# Designing a minibinder for a pyridoxamine 5'-phosphate oxidase domain protein

The target is a pyridoxamine 5'-phosphate oxidase N-terminal domain-containing protein.

Target sequence: MLSDNTKEFLAGNHQAVLTTFRRDGGAQMSIITVGAYRAGAAFTTTDDRAKLMNLKRNPRCSLLVSQDSWRSYVVLEGQAHVLAADNTDAEELKHALRDVYRSASGGKEHPDWDDYDRAMVEDKRAAVVVVPDRVYGTAV

Starting binder: DAAIEAVLARIRARAPEILADSQFRIFPYDLLDDDPPDDDDEGYRSPEGQARRLRRLQRFLRAFEASR

Structure prediction before any mutation:
Amino acid sequence: MLSDNTKEFLAGNHQAVLTTFRRDGGAQMSIITVGAYRAGAAFTTTDDRAKLMNLKRNPRCSLLVSQDSWRSYVVLEGQAHVLAADNTDAEELKHALRDVYRSASGGKEHPDWDDYDRAMVEDKRAAVVVVPDRVYGTAV
Amino acid sequence: DAAIEAVLARIRARAPEILADSQFRIFPYDLLDDDPPDDDDEGYRSPEGQARRLRRLQRFLRAFEASR
Repeated sequence: MLSDNTKEFLAGNHQAVLTTFRRDGGAQMSIITVGAYRAGAAFTTTDDRAKLMNLKRNPRCSLLVSQDSWRSYVVLEGQAHVLAADNTDAEELKHALRDVYRSASGGKEHPDWDDYDRAMVEDKRAAVVVVPDRVYGTAV
Repeated sequence: DAAIEAVLARIRARAPEILADSQFRIFPYDLLDDDPPDDDDEGYRSPEGQARRLRRLQRFLRAFEASR
């Protein structure tokens, strides 16, 4: 689904702006860190954030991933898929959260995966995968 | 909450270092974002919800400081 150019851009660039939609249709935007994951790009967030609650109600979203310099970018517009404790096996979620961390950090391992796993459970953290049906920007 | 604001001030003072670090920059926007849900979720703003937020901030800052 993603082109080789888009995959390469996501491998090297991790700062992004996510747009989700409030009940009244207004755009809610936030800065997040992302990485290529499965058929799209993924990030993590906690169960109490507006972005996650918006996506659970309406999975439509846009994810603009940019260079540090903001001179080039890619937008992934599509649907969010939420992996959380209420819908995902605990072992599967643990590995998904670890894999998203690896991707979003540019391939680095967390220095203490056991502590990371405990924090993810304590924080009720979810992994969110944005699977685009439209991709655009200067780096496509 | 004075305790949350104190930890946020400490994190913000370290922001250039945090954002330059590929391991730690993953979480700082999510941690610093104070954008509550549309619904007036008393759980988020409750003493327990704010205590959860404080614990997340403190854990992040301790891990960052230990990694230096």

All structures and binding outcomes here are computer predictions, not measurements.

## Trial 1: F27I, D33N, R55M

Binder Phe27 rests against target Tyr101 and Arg125, while binder Asp33 and Arg55 form salt bridges with target Lys51 and Glu122. What happens without the ring and charges?

Prediction: Computed binding goes down, and the changes are dropped. No reliable pose emerges, so the cause is unclear.

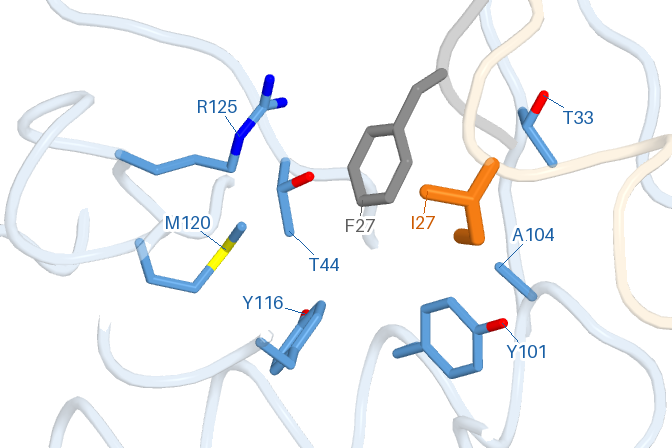
F27I near target Tyr101 and Arg125, with the old side chain gray, the new one orange and target residues blue. In every panel, a dashed line is a polar contact in that particular model; the text goes by what most predictions agree on, which may be fewer bonds.

## Trial 2: R25H, I26M, Y29P

In the binder's second helix, Arg25 grazes the target, Ile26 contacts target Thr33, Tyr101, Ala104 and Ser105, and Tyr29 meets target Ile31. How does replacing them play out?

Prediction: The changes are predicted to be neutral and are not kept. The binder shifts, and none of the new residues makes lasting contact. New contacts with target Arg49 may compensate.

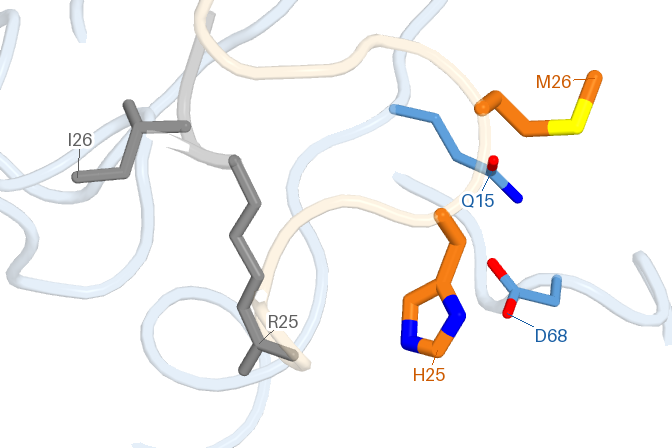
I26M and R25H, with the old binder overlaid on the new pose, near target Gln15 and Asp68.

## Trial 3: F27I, Y29R, Y44F

Binder Phe27 and Tyr29 lie against target Tyr101 and Ile31, and binder Tyr44 hydrogen-bonds to target Arg49. What follows when these aromatics change?

Prediction: The predicted effect is negative, with no dependable pose, so the starting design stays. Both trials containing F27I fare poorly, hinting that the ring matters, though neither isolates it.

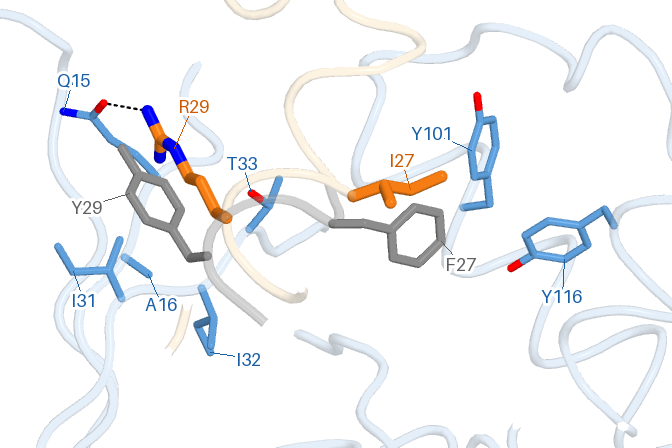
Y29R and F27I near target Ile31, Ile32 and Tyr101.

## Trial 4: R25Y, D33H, R52F

Binder Arg25 is at the interface's edge, while binder Asp33 and Arg52 pair with target Lys51 and Asp47. How do rings fare in place of charges?

Prediction: Computed binding goes down, and the set is discarded. Lost charge pairing is plausible, but there is no trustworthy pose to check.

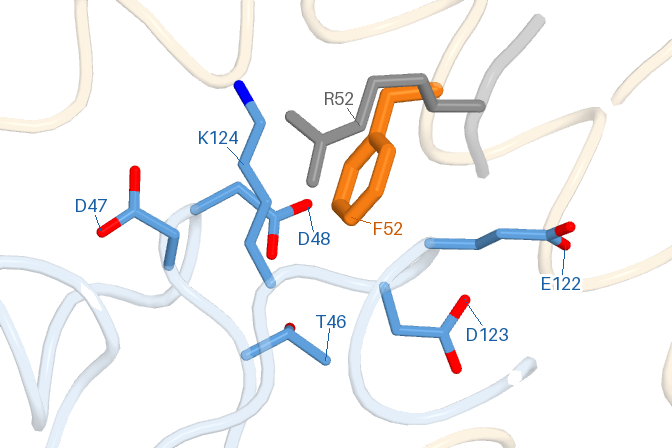
R52F near target Asp47, Asp48 and Asp123.

## Trial 5: I26V, D35Q, D38E

Binder Ile26 sits against target Thr33, Tyr101, Ala104 and Ser105. In the binder's loop, Asp35 hydrogen-bonds to target Gln28, and Asp38 pairs with target Arg57. What do these modest changes do?

Prediction: Computed binding goes up, making this the best design so far. Val26 keeps its packing except against Thr33, Gln35 retains the hydrogen bond, and Glu38 adds packing against target Arg23. Glutamate's longer reach may suit this arginine cluster, though credit is shared.

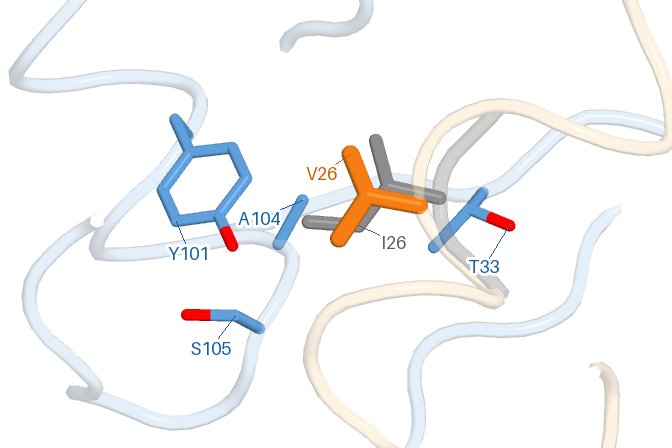
I26V near target Thr33, Tyr101, Ala104 and Ser105.

## Trial 6: S22P, R25E, R56F

Binder Ser22 touches target Lys108, and binder Arg25 has a backbone hydrogen bond with target Thr33. Binder Arg56, in the fourth helix, pairs with target Asp48. What is the combined effect?

Prediction: The set is predicted to be strongly deleterious and is dropped. No credible pose appears. Removing arginines near target aspartates is a possible cause.

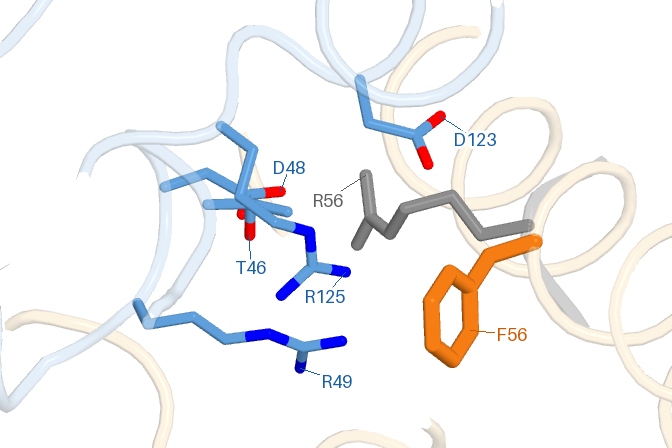
R56F near target Thr46, Asp48 and Asp123.

## Trial 7: S22P, Q23R, E38S

Binder Ser22 touches target Lys108, binder Gln23 brushes target Tyr101 and Pro111, and binder Glu38 pairs with target Arg57. How does the design respond?

Prediction: The predicted effect is positive, and all three changes carry forward. Pro22 still touches Lys108. Binder Arg23 packs against Lys108 and Pro111 and makes a backbone hydrogen bond with Tyr101. A better-seated helix may outweigh the salt bridge that Ser38 gives up.

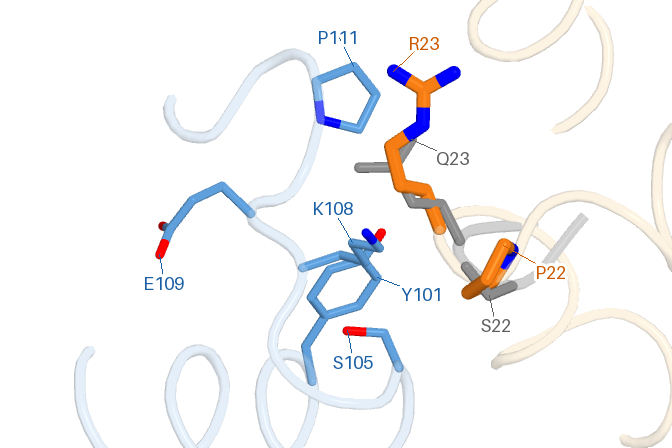
Q23R and S22P near target Tyr101, Lys108 and Pro111.

## Trial 8: D1S, S38E, R52K

Binder Asp1 makes no lasting contact, and Ser38 hardly any. Binder Arg52 pairs with target Asp47 and Asp48 and hydrogen-bonds to target Asp123's backbone. Which way does binding move?

Prediction: Computed binding goes down, so the trial 7 design stays. Glu38 regains the target's arginines, but Lys52 keeps only Asp48, and the second helix loses some contacts. These losses may outweigh the gain.

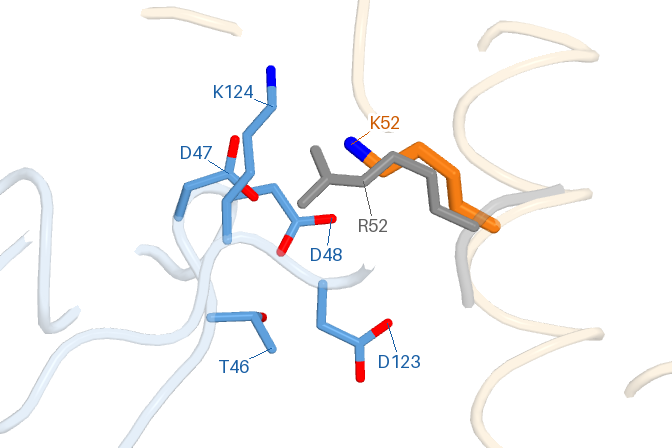
R52K near target Asp47, Asp48 and Asp123.

## Trial 9: R25G, D33L, R56Y

Binder Arg25 now pairs with target Asp68, binder Asp33 has a backbone hydrogen bond with target Arg49, and binder Arg56 lies against target Thr46 and Asp123. What if all become uncharged?

Prediction: The predicted effect is strongly negative, and nothing is kept. With no reliable pose, lost charge matching is only a guess.

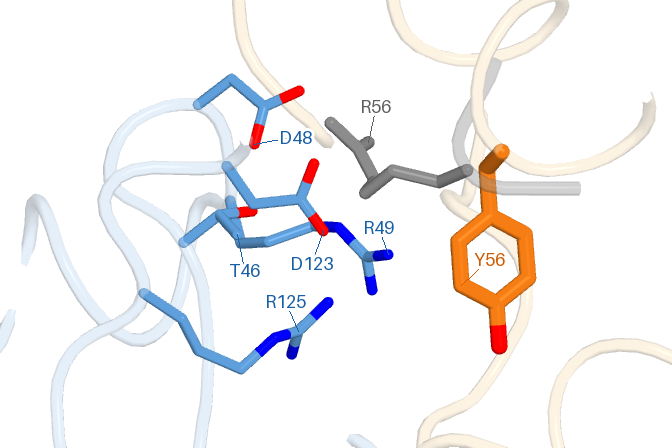
R56Y near target Thr46, Arg49 and Asp123.

## Trial 10: V26P, Y29L, Q35D

Binder Val26 has a backbone hydrogen bond with target Thr33, binder Tyr29 covers target Ile31 and Ile32, and binder Gln35 contacts target Arg49 and Ala50. What do the replacements bring?

Prediction: Computed binding goes down sharply, no convincing pose forms, and the changes are dropped. Proline lacks a backbone NH and might disturb the Thr33 bond, but its role is not isolated.

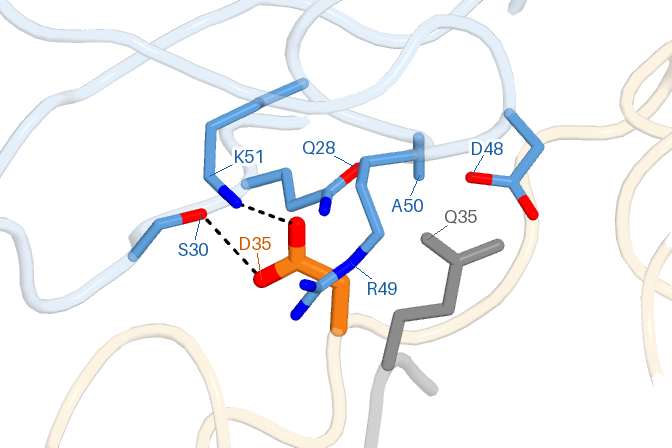
Q35D near target Gln28, Arg49 and Ala50.

## Trial 11: P22S, V26I, Q35D

Binder Pro22 touches target Lys108, binder Val26 nestles against target Tyr101, Ala104 and Ser105, and binder Gln35 hydrogen-bonds to target Arg49 and Ala50. What does restoring the starting residues do?

Prediction: The reversal is predicted to be strongly deleterious and is not kept. Ser22 moves to Ser105, Ile26 loses Ser105 and the backbone bond with target Thr33, and Asp35 turns to target Ser30 and Lys51. The extra bulk at 26 may unseat the helix, though the other changes could contribute.

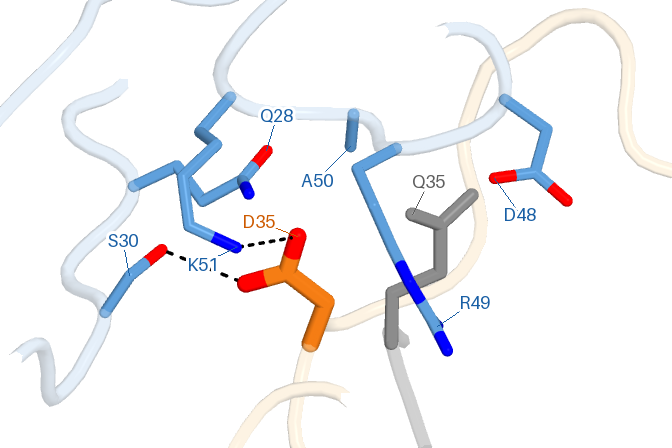
Q35D near target Ser30, Ala50 and Lys51.

## Trial 12: P28A, S38E, Q58R

Binder Pro28 and Gln58 have no lasting target contact, and binder Ser38 skims target Gln28 and Ala50. How does this combination fare?

Prediction: Computed binding goes up, giving a new best design so far. Glu38 again engages target Arg22, Arg23 and Arg57, and binder Phe27 reaches target Met120. Ala28 and Arg58 stay out of contact, although alanine may steady the helix. S38E also appeared in trial 8, so it does not ensure a predicted gain.

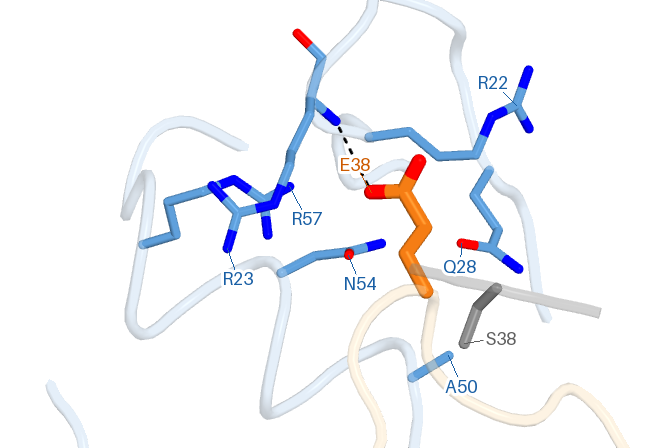
S38E near target Arg22, Arg23 and Arg57.

## Trial 13: P22D, D30N, D39Y

Binder Pro22 touches target Ser105 and Lys108. Binder Asp30 pairs with target Lys51 and Arg125, and binder Asp39 with target Arg23. What does relocating negative charge do?

Prediction: The predicted effect is strongly negative, so the changes are discarded. Asp22 gains a salt bridge with Lys108, but Asn30 and Tyr39 lose theirs despite making other contacts. Neutral side chains probably suit these basic patches less well.

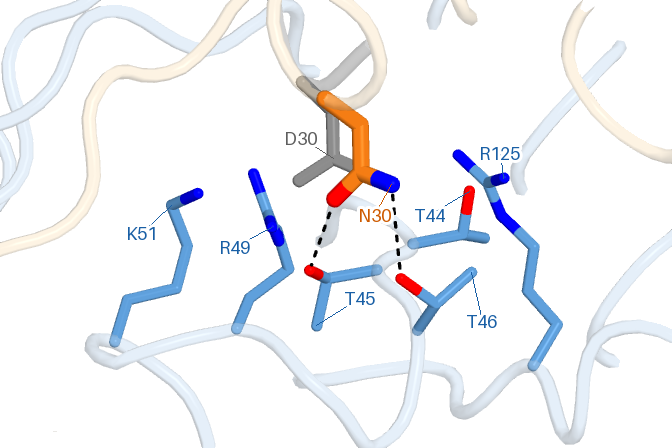
D30N near target Thr45, Lys51 and Arg125.

## Trial 14: D39Q, Y44R, R59V

Binder Asp39 pairs with target Arg23, binder Tyr44 leans on target Asp48, and binder Arg59 pairs with target Glu122 and Asp123. What happens on replacing them?

Prediction: Computed binding goes down steeply, and the trial 12 design stays. None of the new residues holds a contact, so the lost salt bridges are a likely cause.

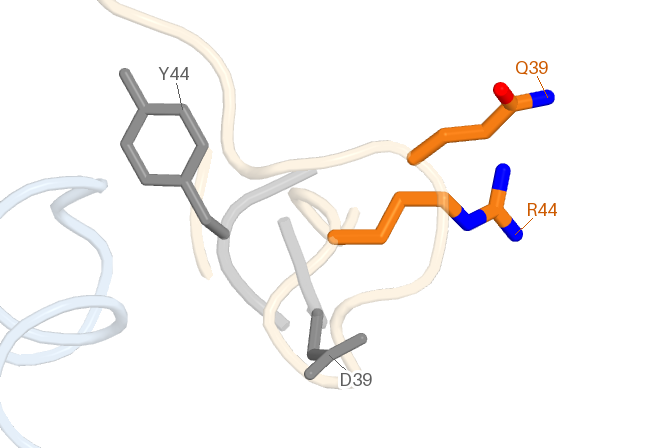
Y44R and D39Q, with the old binder overlaid on the new pose and no target residue close enough to draw.

## Trial 15: L8K, D41E, R52K

Binder Leu8 and Asp41 make no lasting contact, while binder Arg52 engages target Asp47, Asp48 and Asp123. What is the outcome?

Prediction: The set is predicted to be beneficial and carries forward. Lys52 keeps only Asp47, and Lys8 and Glu41 make no steady contact. Binder Asp39 gains target Met53 and Arg57, which may help, but the contacts do not clearly explain the result. Given trial 8, lysine at 52 seems tolerated rather than decisive.

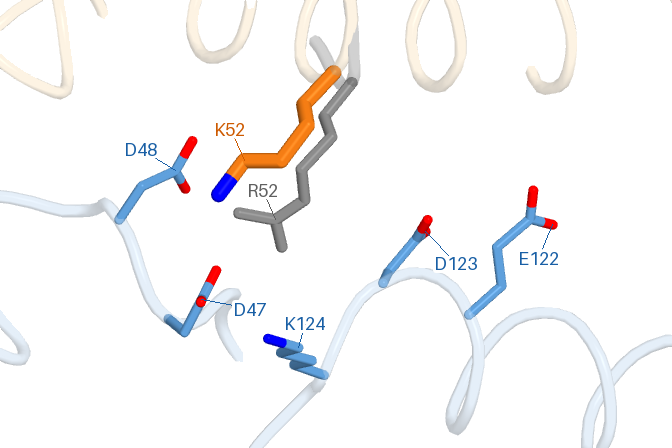
R52K near target Asp47, Asp48 and Asp123.

## Trial 16: E38Y, D39S, D40L

Binder Glu38 and Asp39 engage target Arg23 and Arg57, and binder Asp40 touches target Met53. How does a less acidic loop fare?

Prediction: Computed binding goes down markedly, and the changes are dropped. Tyr38 contacts only target Arg22, while Ser39 and Leu40 lose hold. Since serine at 38 was tolerated in trial 7, the loop's combined loss of charge probably matters more than that position alone.

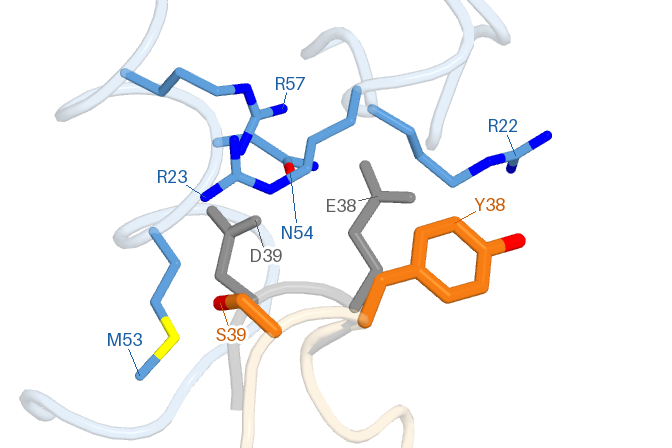
E38Y and D39S near target Arg22, Arg23 and Arg57.

## Trial 17: D30S, Y44L, R56A

Binder Asp30 pairs with target Lys51 and Arg125, binder Tyr44 grazes target Asp48, and binder Arg56 pairs with target Asp47, Asp48 and Asp123. What do smaller side chains do?

Prediction: The predicted effect is strongly negative, and nothing is kept. Ser30 hydrogen-bonds to Arg125, Leu44 remains marginal, and Ala56 scarcely reaches Asp123. The missing salt bridges at 30 and 56 probably explain the drop.

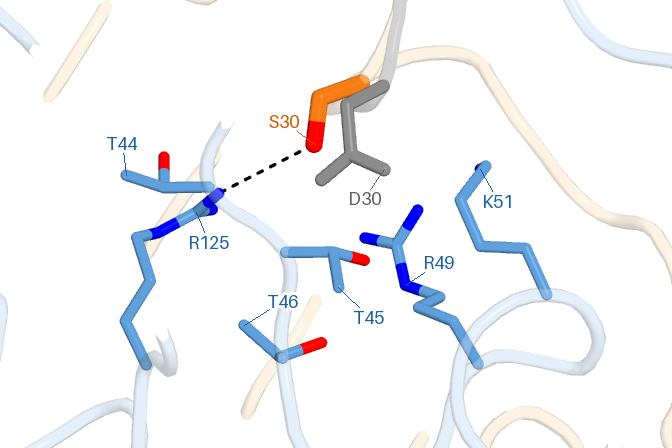
D30S near target Thr45, Lys51 and Arg125.

## Trial 18: P22E, Q35P, E38D

Binder Pro22 touches target Ser105 and Lys108, binder Gln35 hydrogen-bonds to target Gln28 and Met29, and binder Glu38 pairs with target Arg57. How do these changes turn out?

Prediction: They are predicted to be strongly deleterious and are discarded. Glu22 packs as before, but Pro35 loses the hydrogen bonds, the shorter Asp38 misses Arg57, and binder Asp33 loses its target contacts. A poorer loop fit is the likely reason.

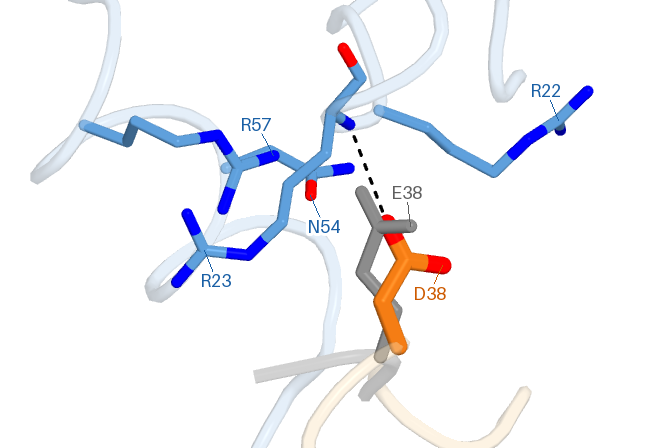
E38D near target Arg22, Arg23 and Arg57.

## The final design

The best design overall comes from trial 15, with a confidently modelled interface and computed binding far above the start. It carries L8K, S22P, Q23R, I26V, P28A, D35Q, D38E, D41E, R52K and Q58R.

Final binder: DAAIEAVKARIRARAPEILADPRFRVFAYDLLDDQPPEDDEEGYRSPEGQAKRLRRLRRFLRAFEASR

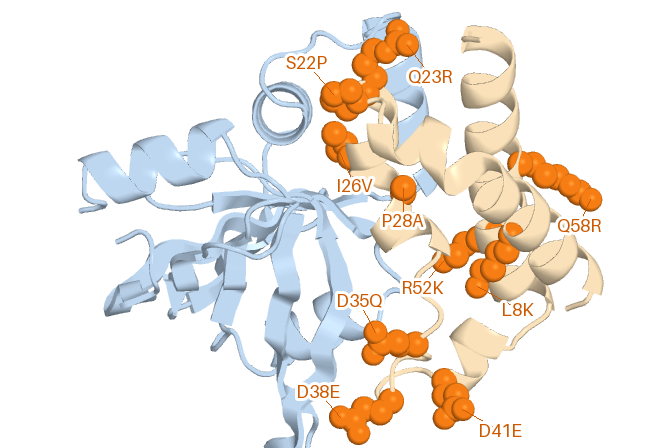
The final complex, with the target pale blue, the binder pale orange and side chains that differ from the start as orange spheres.

## What this target wants

Every trial combines changes, so single-position preferences are inferences. In the binder's second helix, the predictions favor Pro22 and Arg23 beside target Lys108, a compact valine at 26 against target Tyr101, Ala104 and Ser105, and an aromatic ring at 27 against target Tyr101, Tyr116, Met120 and Arg125.

They also favor matched charges: binder Asp30 and Asp33 at target Lys51, with Asp30 also reaching Arg125, and binder Glu38 and Asp39 at target Arg23 and Arg57. Binder Gln35 supplies hydrogen bonds to target Gln28 and Met29. The fourth helix needs positive side chains, with Arg56, Arg59 and lysine or arginine at 52 facing target Asp47, Asp48, Glu122 and Asp123.

The predictions argue most strongly against removing the charge at binder positions 30, 39 or 56, since every trial that does so brings a large drop in computed binding. They also disfavor isoleucine at 27, uncharged residues at 33, and replacing Gln35 with aspartate or proline.